# Editing a minibinder against PilT

The binder covered a largely helical patch of the twitching motility protein PilT from Eubacteriales. Glycines and alanines left the middle of this surface low, with larger hydrophobic side chains beside them and polar and charged groups around the rim.

Target sequence: MIQLIYATKGSGKTKRLIDMANEELSTTKGDVVFIDDDKRYMYDVKHQIRFVDVKDYKIDSCDALYGLLCGMVAQNFDIQAIFIDAFLKIIGKEVSEIEAYMGKIEELSQKNQFKAVIIISADPEGAPEFLKKYII

Starting minibinder, 71 residues: MIPTKEELKAAIAKADTDAEVERLFEDYLIHAYIELAERGITLEEIESGAVSDLIVSREQFDELVAEVRGQ

This is the structural model for those sequences.
């Protein structure tokens, strides 16, 4: 299942994502992963959450982020939720360019039975139709 | 670049705890799958086991650990 937090900068999206991740941990019996583009928020998530700074793996593309997700789920069938901050920045894409990529992530999420909660920092009035079904 | 078995053995030899050894395997799999994805390996190829020969399995990794530890 894919969920998008789709709003402009300064709207409190990262705080909302962190709060959701910490709440998920209290209600799930599985593992929770939080992915970001630096370590700024590492101490804001509970220590039981696997925090991943994409720079530690030099992730800067769609393929590299997909490989990270695949690598994590290849050995750990207990991952229940993955929270992704700074998504467009990490993959170096515009929101108009991600339709096929969102399909790849959704397929991985369905086959491996995890929820993905993803931040998109953009004007919600400009949200492409293909993303509207994911927006929460 | 997917770490070689030689590189894994060197890293295992430096690890002080079982937790560090398990983290090595986790990090290995992440790097390996990033490399495969960057080569254009599809989800179907990954899920079908078509790439299983390209990556060190859990069983092979445990063999490397045993080899480094003694024996």
């Amino acid at each position: 299942m894919i969920q998008l937090i789709y709003a402009t900068k300064g709207s409190g999206k990262t705080k909302r994502l962190i709060d959701m991740a910490n709440e998920e941990l209290s209600t799930t019996k599985g593992d929770v992963v939080f992915i970001d583009d630096d370590k700024r928020y590492m101490y804001d998530v509970k220590h039981q959450i696997r925090f991943v700074d994409v720079k530690d793996y030099k992730i800067d593309s769609c393929d590299a982020l997909y490989g990270l997700l695949c690598g994590m789920v290849a050995q750990n069938f207990d991952i229940q939720a993955i929270f992704i901050d700074a998504f467009l920045k990490i993959i170096g894409k515009e929101v108009s360019e991600i339709e096929a990529y969102m399909g790849k992530i959704e397929e991985l999420s369905q086959k491996n039975q995890f929820k993905a909660v993803i931040i998109i920092s953009a004007d919600p009035e400009g949200a492409p139709e293909f993303l509207k079904k994911y927006i929460i | 670049m997917i770490p070689t078995k030689e590189e894994l053995k060197a890293a295992i030899a430096k690890a002080d705890t079982d937790a560090e050894v398990e983290r090595l395997f986790e990090d290995y799999l992440i790097h390996a799958y990033i490399e495969l994805a960057e080569r254009g390996i599809t989800l179907e190829e990954i899920e079908s086991g078509a790439v299983s020969d390209l990556i060190v399995s859990r069983e092979q990794f445990d063999e490397l650990v045993a080899e480094v530890r003694g024996q």

The binder's second helix lay along the target helix bearing Ala64, Gly67, Gly71 and Gln75, and also reached target Arg50 and Tyr57. Each step edited the working design, the best one so far, and was compared with it. All structures and binding outcomes here were predicted by computer, and none was measured.

## Step 1: Position 29

Valine in place of Leu29 left predicted binding about the same. The leucine, in the second helix, had rested against target Gln75, and valine kept that contact while adding Gly71. Either aliphatic side chain seemed to suit the spot, and the working design kept leucine.

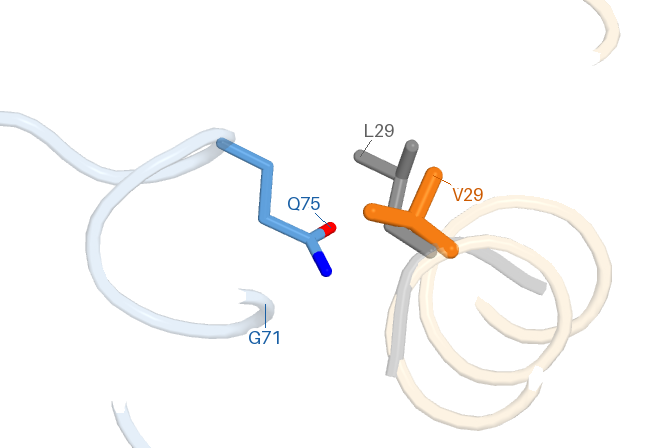
Valine (orange) in place of Leu29 (gray), with target Gly71 and Gln75 in blue. Each close-up shows one of several predicted models, with close polar atoms joined by dashes; some don't hold up in repeat predictions, and the text doesn't count them.

## Step 2: Position 34

With tyrosine in place of Ile34, the modelled interface deteriorated sharply. Isoleucine had fitted against target Tyr57, Ile59, Ala64, Gly67 and Leu68. The variant could not be placed reliably and was dropped. The ring was probably too bulky for a site where the helices approached so closely.

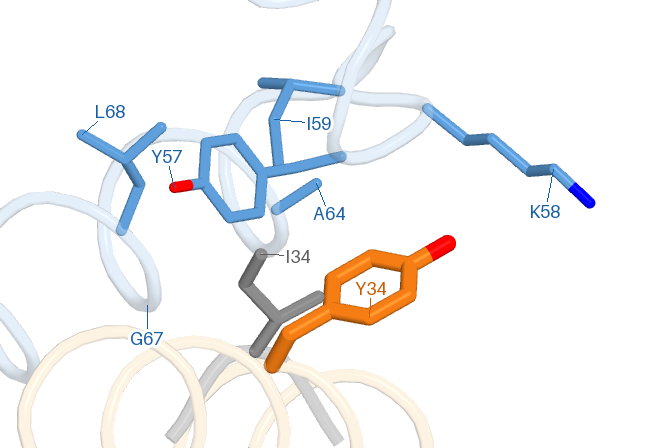
Tyrosine in place of Ile34, with target Tyr57, Ile59, Ala64, Gly67 and Leu68.

## Step 3: Position 43

Tryptophan in place of Leu43 was predicted to boost binding. From the third helix, leucine had touched target Glu107. Tryptophan instead reached target Cys70, Val73, Ala74, Leu108, Lys111 and Asn112, with a backbone hydrogen bond to Tyr66. Binder Glu26 also gained a backbone hydrogen bond to target Gln75. The broad indole ring likely buried more nonpolar surface, and the edit was carried forward.

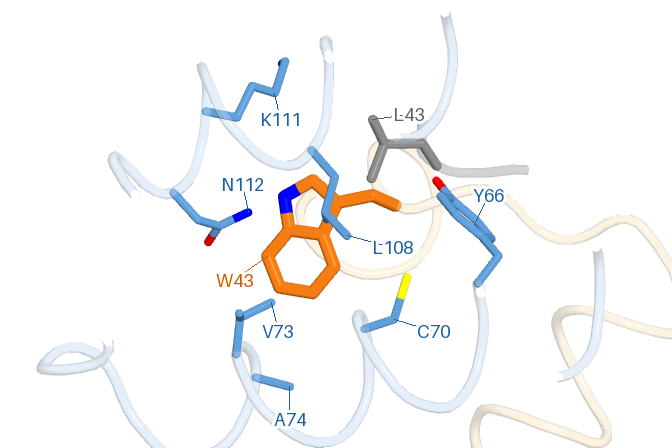
Tryptophan in place of Leu43, with target Tyr66, Cys70, Val73, Ala74, Leu108, Lys111 and Asn112.

## Step 4: Positions 25, 31 and 34

This step put leucine in place of Phe25, leucine in place of His31 and alanine in place of Ile34, and the modelled interface improved. Leu25 met target Gln75, whereas phenylalanine had lacked a steady partner. Leu31 stayed against target Tyr57, and Ala34 retained only target Ala64.

Binder Glu26, Leu29 and Ala37 gained contacts with target Arg50, Gly71 and Asp63, respectively, although the backbone hydrogen bonds from step 3 and the contact with target Lys111 disappeared. The second helix may have settled differently, but this step alone could not assign credit. All three edits entered the working design.

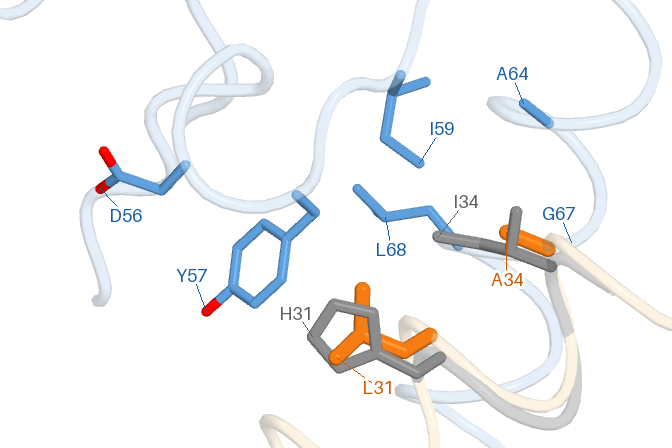
Alanine in place of Ile34 and leucine in place of His31, with target Tyr57, Ile59, Ala64, Gly67 and Leu68.

## Step 5: Positions 1, 31 and 33

Serine in place of Met1, asparagine in place of Leu31 and aspartate in place of Tyr33 were together predicted to diminish binding greatly. Met1, in a loop, had touched target Lys58, while Leu31 had met target Tyr57 and Tyr33 had covered target Gly67, Cys70, Gly71 and Ala74. No dependable arrangement emerged, perhaps because small polar groups made poor substitutes for these packing residues. The edits were discarded.

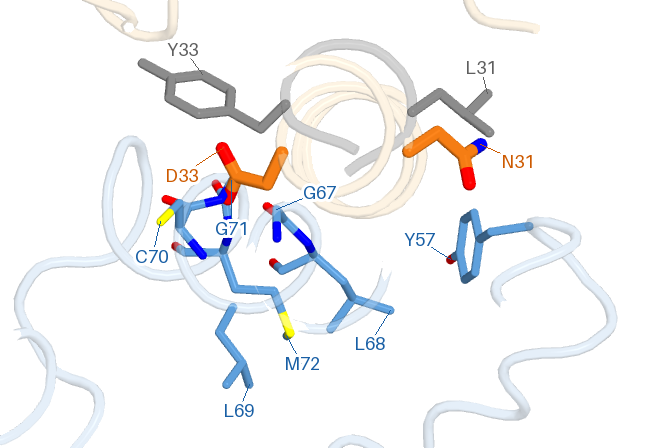
Aspartate in place of Tyr33 and asparagine in place of Leu31, laid onto the earlier design's pose, with target Tyr57 and Gly67 through Met72.

## Step 6: Position 31

Histidine in place of Leu31 made the modelled interface deteriorate severely. This reversal isolated one edit from step 4 and showed that leucine mattered in the working design, where it stayed. Both residues lay against target Tyr57, so the contacts did not explain the gap. Burying the polar imidazole may have been costly.

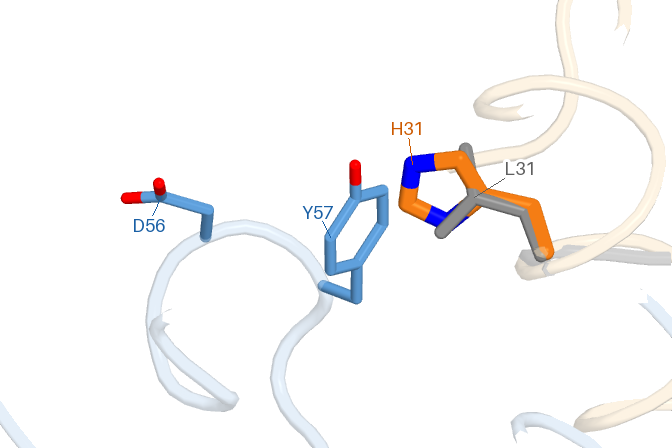
Histidine in place of Leu31, with target Asp56 and Tyr57.

## Step 7: Position 26

Serine in place of Glu26 was predicted to diminish binding markedly. The glutamate had lain against target Arg50 and Gln75 and formed a salt bridge with the arginine. Serine offered only a hydrogen bond to Gln75, apparently too little to replace the charge and reach of glutamate, which was retained.

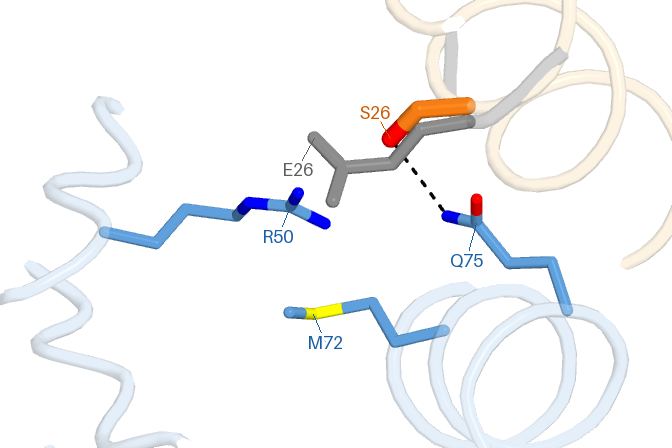
Serine in place of Glu26, with target Arg50, Met72 and Gln75.

## Step 8: Positions 26, 30 and 47

With aspartate in place of Glu26, methionine in place of Ile30 and lysine in place of Glu47, the modelled interface deteriorated greatly. Asp26 preserved the salt bridge to target Arg50 but lost the packing against Arg50 and Gln75. Met30, like isoleucine, met target Tyr57, Leu68 and Met72, and neither residue at binder position 47 had a steady partner.

Binder Arg58 lost its hydrogen bond to the backbone of target Gln75, while binder Glu38 gained one to that of target Ala64. The shorter acid may have contributed, but no edit was isolated and none was kept.

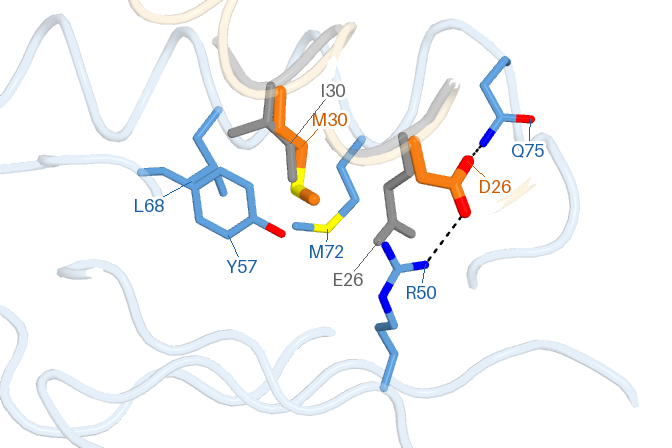
Methionine in place of Ile30 and aspartate in place of Glu26, with target Arg50, Tyr57, Leu68, Met72 and Gln75.

## Step 9: Positions 27, 38 and 58

Glutamate in place of Asp27, alanine in place of Glu38 and glutamine in place of Arg58 sharply diminished predicted binding. Asp27 had formed a salt bridge with target Arg50 and a hydrogen bond with Tyr57. Binder Glu38 had hydrogen-bonded to target Ser61, and Arg58, in the binder's fourth helix, to the backbone of target Gln75. The variant's placement was uncertain, possibly because these polar links were disturbed together, and it was set aside.

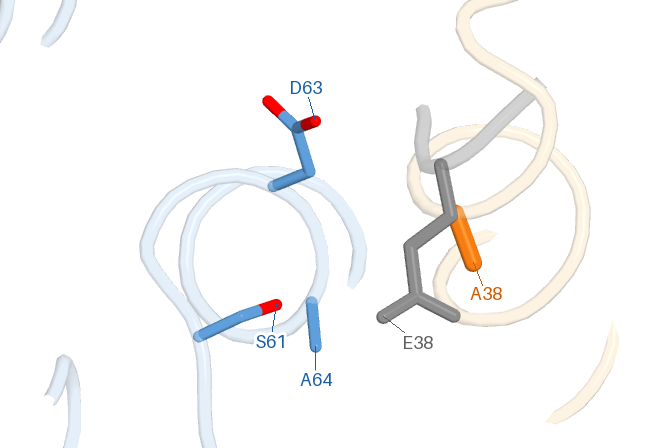
Alanine in place of Glu38, with target Ser61, Asp63 and Ala64.

## Step 10: Position 37

Isoleucine in place of Ala37 made little difference to predicted binding. Alanine, late in the second helix, had touched only target Asp63, and isoleucine added Tyr66 and Gly67. There was evidently room for a larger side chain, but extra contact alone brought no gain, so alanine remained.

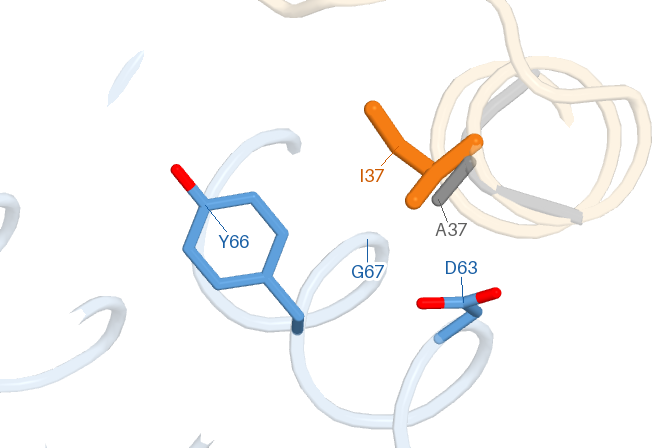
Isoleucine in place of Ala37, with target Asp63, Tyr66 and Gly67.

## Step 11: Position 23

Glutamine in place of Arg23 was predicted to diminish binding. The binder's arginine had leaned on target Arg50 despite their shared positive charge, whereas glutamine only grazed target Arg50 and Tyr57. Lost packing may have outweighed any relief from repulsion, and arginine was kept.

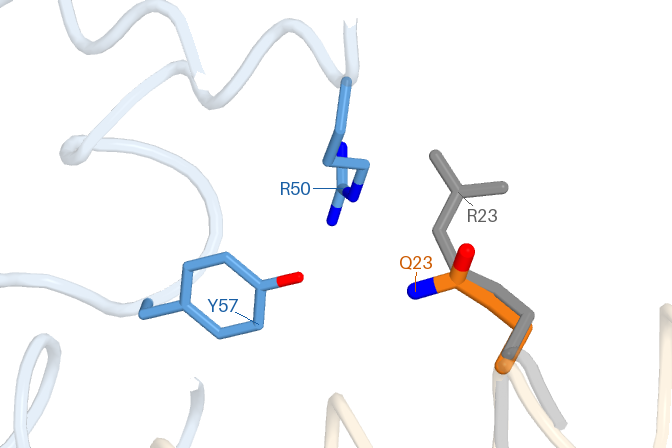
Glutamine in place of Arg23, with target Arg50 and Tyr57.

## Step 12: Position 47

With proline in place of Glu47, the modelled interface deteriorated badly. Neither residue touched the target consistently, so contacts gave no explanation. Proline lacks the amide hydrogen used in helical hydrogen bonding and may have distorted the third helix, which carried binder Trp43. The edit was rejected.

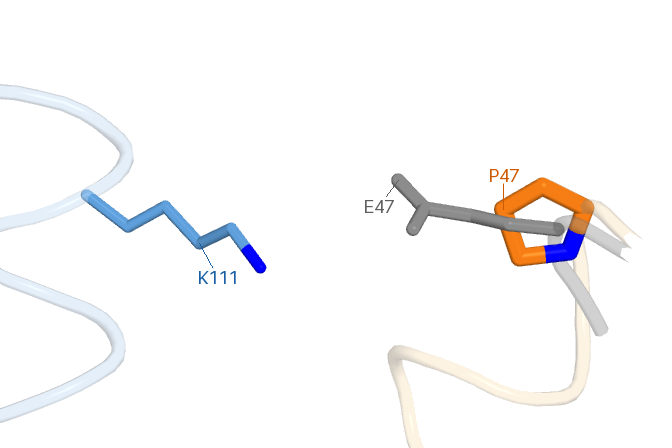
Proline in place of Glu47, with target Lys111.

## Step 13: Position 27

Tyrosine in place of Asp27 diminished predicted binding. The ring still lay against target Tyr57, but the hydrogen bond to it and the salt bridge to target Arg50 were gone. Binder Leu29 also lost touch with target Gly71. Aromatic packing seemed unable to replace those polar bonds, and aspartate stayed.

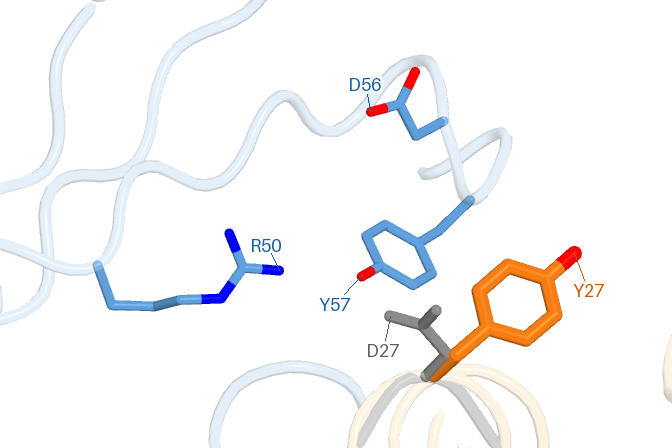
Tyrosine in place of Asp27, with target Arg50, Asp56 and Tyr57.

## Step 14: Positions 1, 26 and 43

This step combined phenylalanine in place of Met1, valine in place of Glu26 and leucine in place of Trp43, and the modelled interface deteriorated. Phe1 lost the contact with target Lys58. Val26 touched target Arg50 without a salt bridge and no longer reached Gln75, while Leu43 kept target Cys70 but lost Ala74. Binder Arg58 gained a hydrogen bond to target Gln75. The outcome agreed with steps 3 and 7, though the blame could not be divided, and the working design stood.

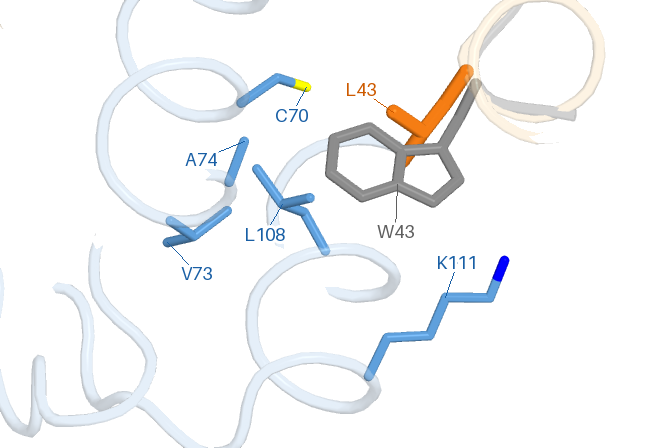
Leucine in place of Trp43, with target Cys70, Val73, Ala74, Leu108 and Lys111.

## Step 15: Positions 27, 33 and 58

Leucine in place of Asp27, threonine in place of Tyr33 and leucine in place of Arg58 were predicted to diminish binding severely. The edits removed side chains that had made polar bonds to target Arg50, Tyr57 and Gln75, along with the ring over target Gly67 and Gly71. Any of these losses could explain why no trustworthy complex was obtained. None of the edits was adopted.

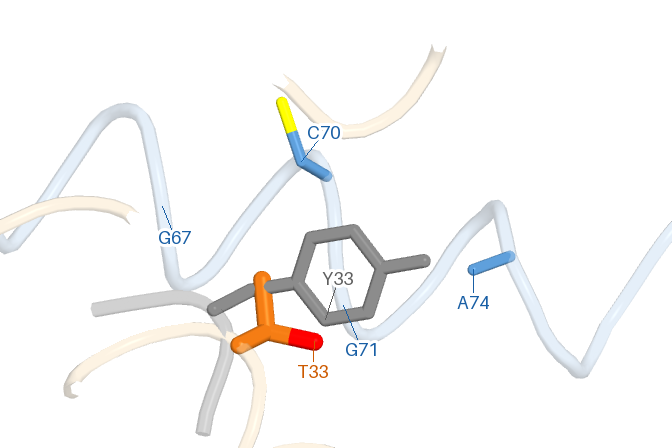
Threonine in place of Tyr33, laid onto the earlier design's pose, with target Gly67, Cys70, Gly71 and Ala74.

## Step 16: Positions 30, 43 and 47

With tryptophan in place of Ile30, valine in place of Trp43 and tryptophan in place of Glu47, the modelled interface deteriorated steeply. Trp30 kept isoleucine's partners and added target Arg50, Val52 and Gly71, and both it and binder Glu22 hydrogen-bonded to target Gln75. Val43 held only target Cys70, and Trp47 found no steady partner.

Binder Glu26, Leu29 and Ala37 lost the packing gained in step 4. The bulky Trp30 may have wedged the helix away, though shrinking residue 43 could also have been responsible. The variant was dropped.

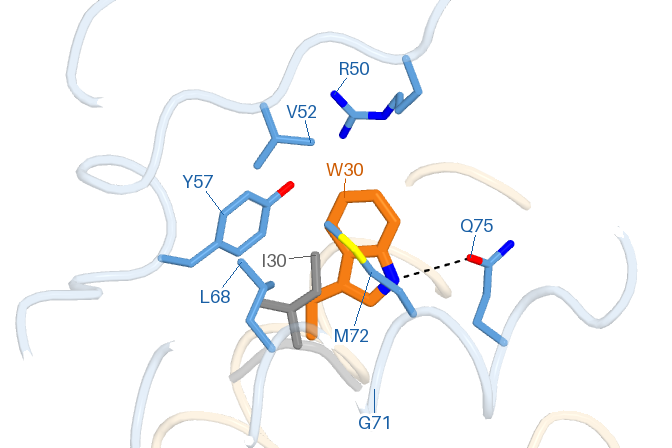
Tryptophan in place of Ile30, with target Arg50, Val52, Tyr57, Leu68, Gly71, Met72 and Gln75.

## Step 17: Position 33

Lysine in place of Tyr33 was predicted to diminish binding drastically. Tyrosine had covered target Gly67, Cys70, Gly71 and Ala74, and with lysine the binder could not be positioned with any certainty. Glycines expose a flat stretch of helix, which probably suited a ring far better than a flexible, charged chain. Tyrosine was retained.

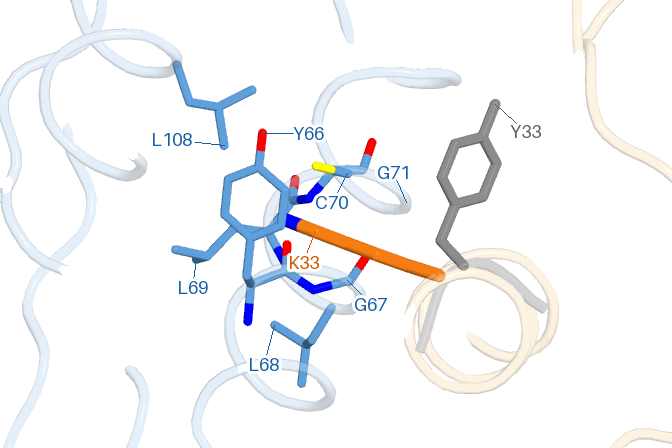
Lysine in place of Tyr33, laid onto the earlier design's pose, with target Tyr66 through Gly71 and Leu108.

## Step 18: Position 37

Methionine in place of Ala37 improved the modelled interface. It kept alanine's contact with target Asp63 and extended to Tyr66, Gly67 and Cys70. Isoleucine had not reached Cys70 in step 10, which suggested that the longer, unbranched chain made the difference. The edit joined the working design.

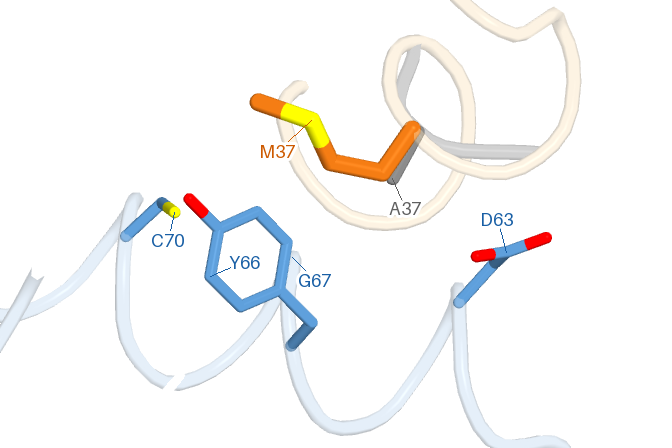
Methionine in place of Ala37, with target Asp63, Tyr66, Gly67 and Cys70.

## The resulting design and the target's preferences

The best design overall carried Leu25, Leu31, Ala34, Met37 and Trp43. Together these edits were predicted to boost binding greatly over the start, and the interface was modelled with confidence.

Final sequence: MIPTKEELKAAIAKADTDAEVERLLEDYLILAYAELMERGITWEEIESGAVSDLIVSREQFDELVAEVRGQ

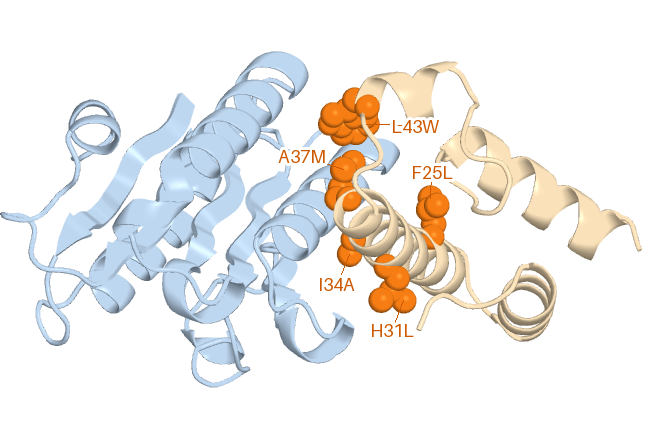
The whole final complex, with the target in pale blue, the binder in pale orange and side chains that differ from the start as orange spheres.

The predictions favored a hydrophobic face on the binder's second helix: aromatic Tyr33 over the target's glycines, Leu31 against target Tyr57, and Ile30 against target Tyr57, Leu68 and Met72. Small Ala34 fitted beside target Ala64, although neither it nor Leu25 was tested alone. Around target Cys70, larger side chains were preferred, namely a flexible methionine at binder position 37 and a broad tryptophan at 43.

At the rim, the predictions favored acidic Glu26 and Asp27 facing target Arg50 and Tyr57, with binder Arg23 retained nearby. In the final model, binder Glu38 and Arg58 supplied hydrogen bonds, and Glu47 formed a salt bridge with target Lys111.

The changes to avoid, by these predictions, were polar replacements for Leu31, charged or small residues at 33, a bulky ring at 34, loss of the acids at 26 or 27, and proline at 47 in the third helix.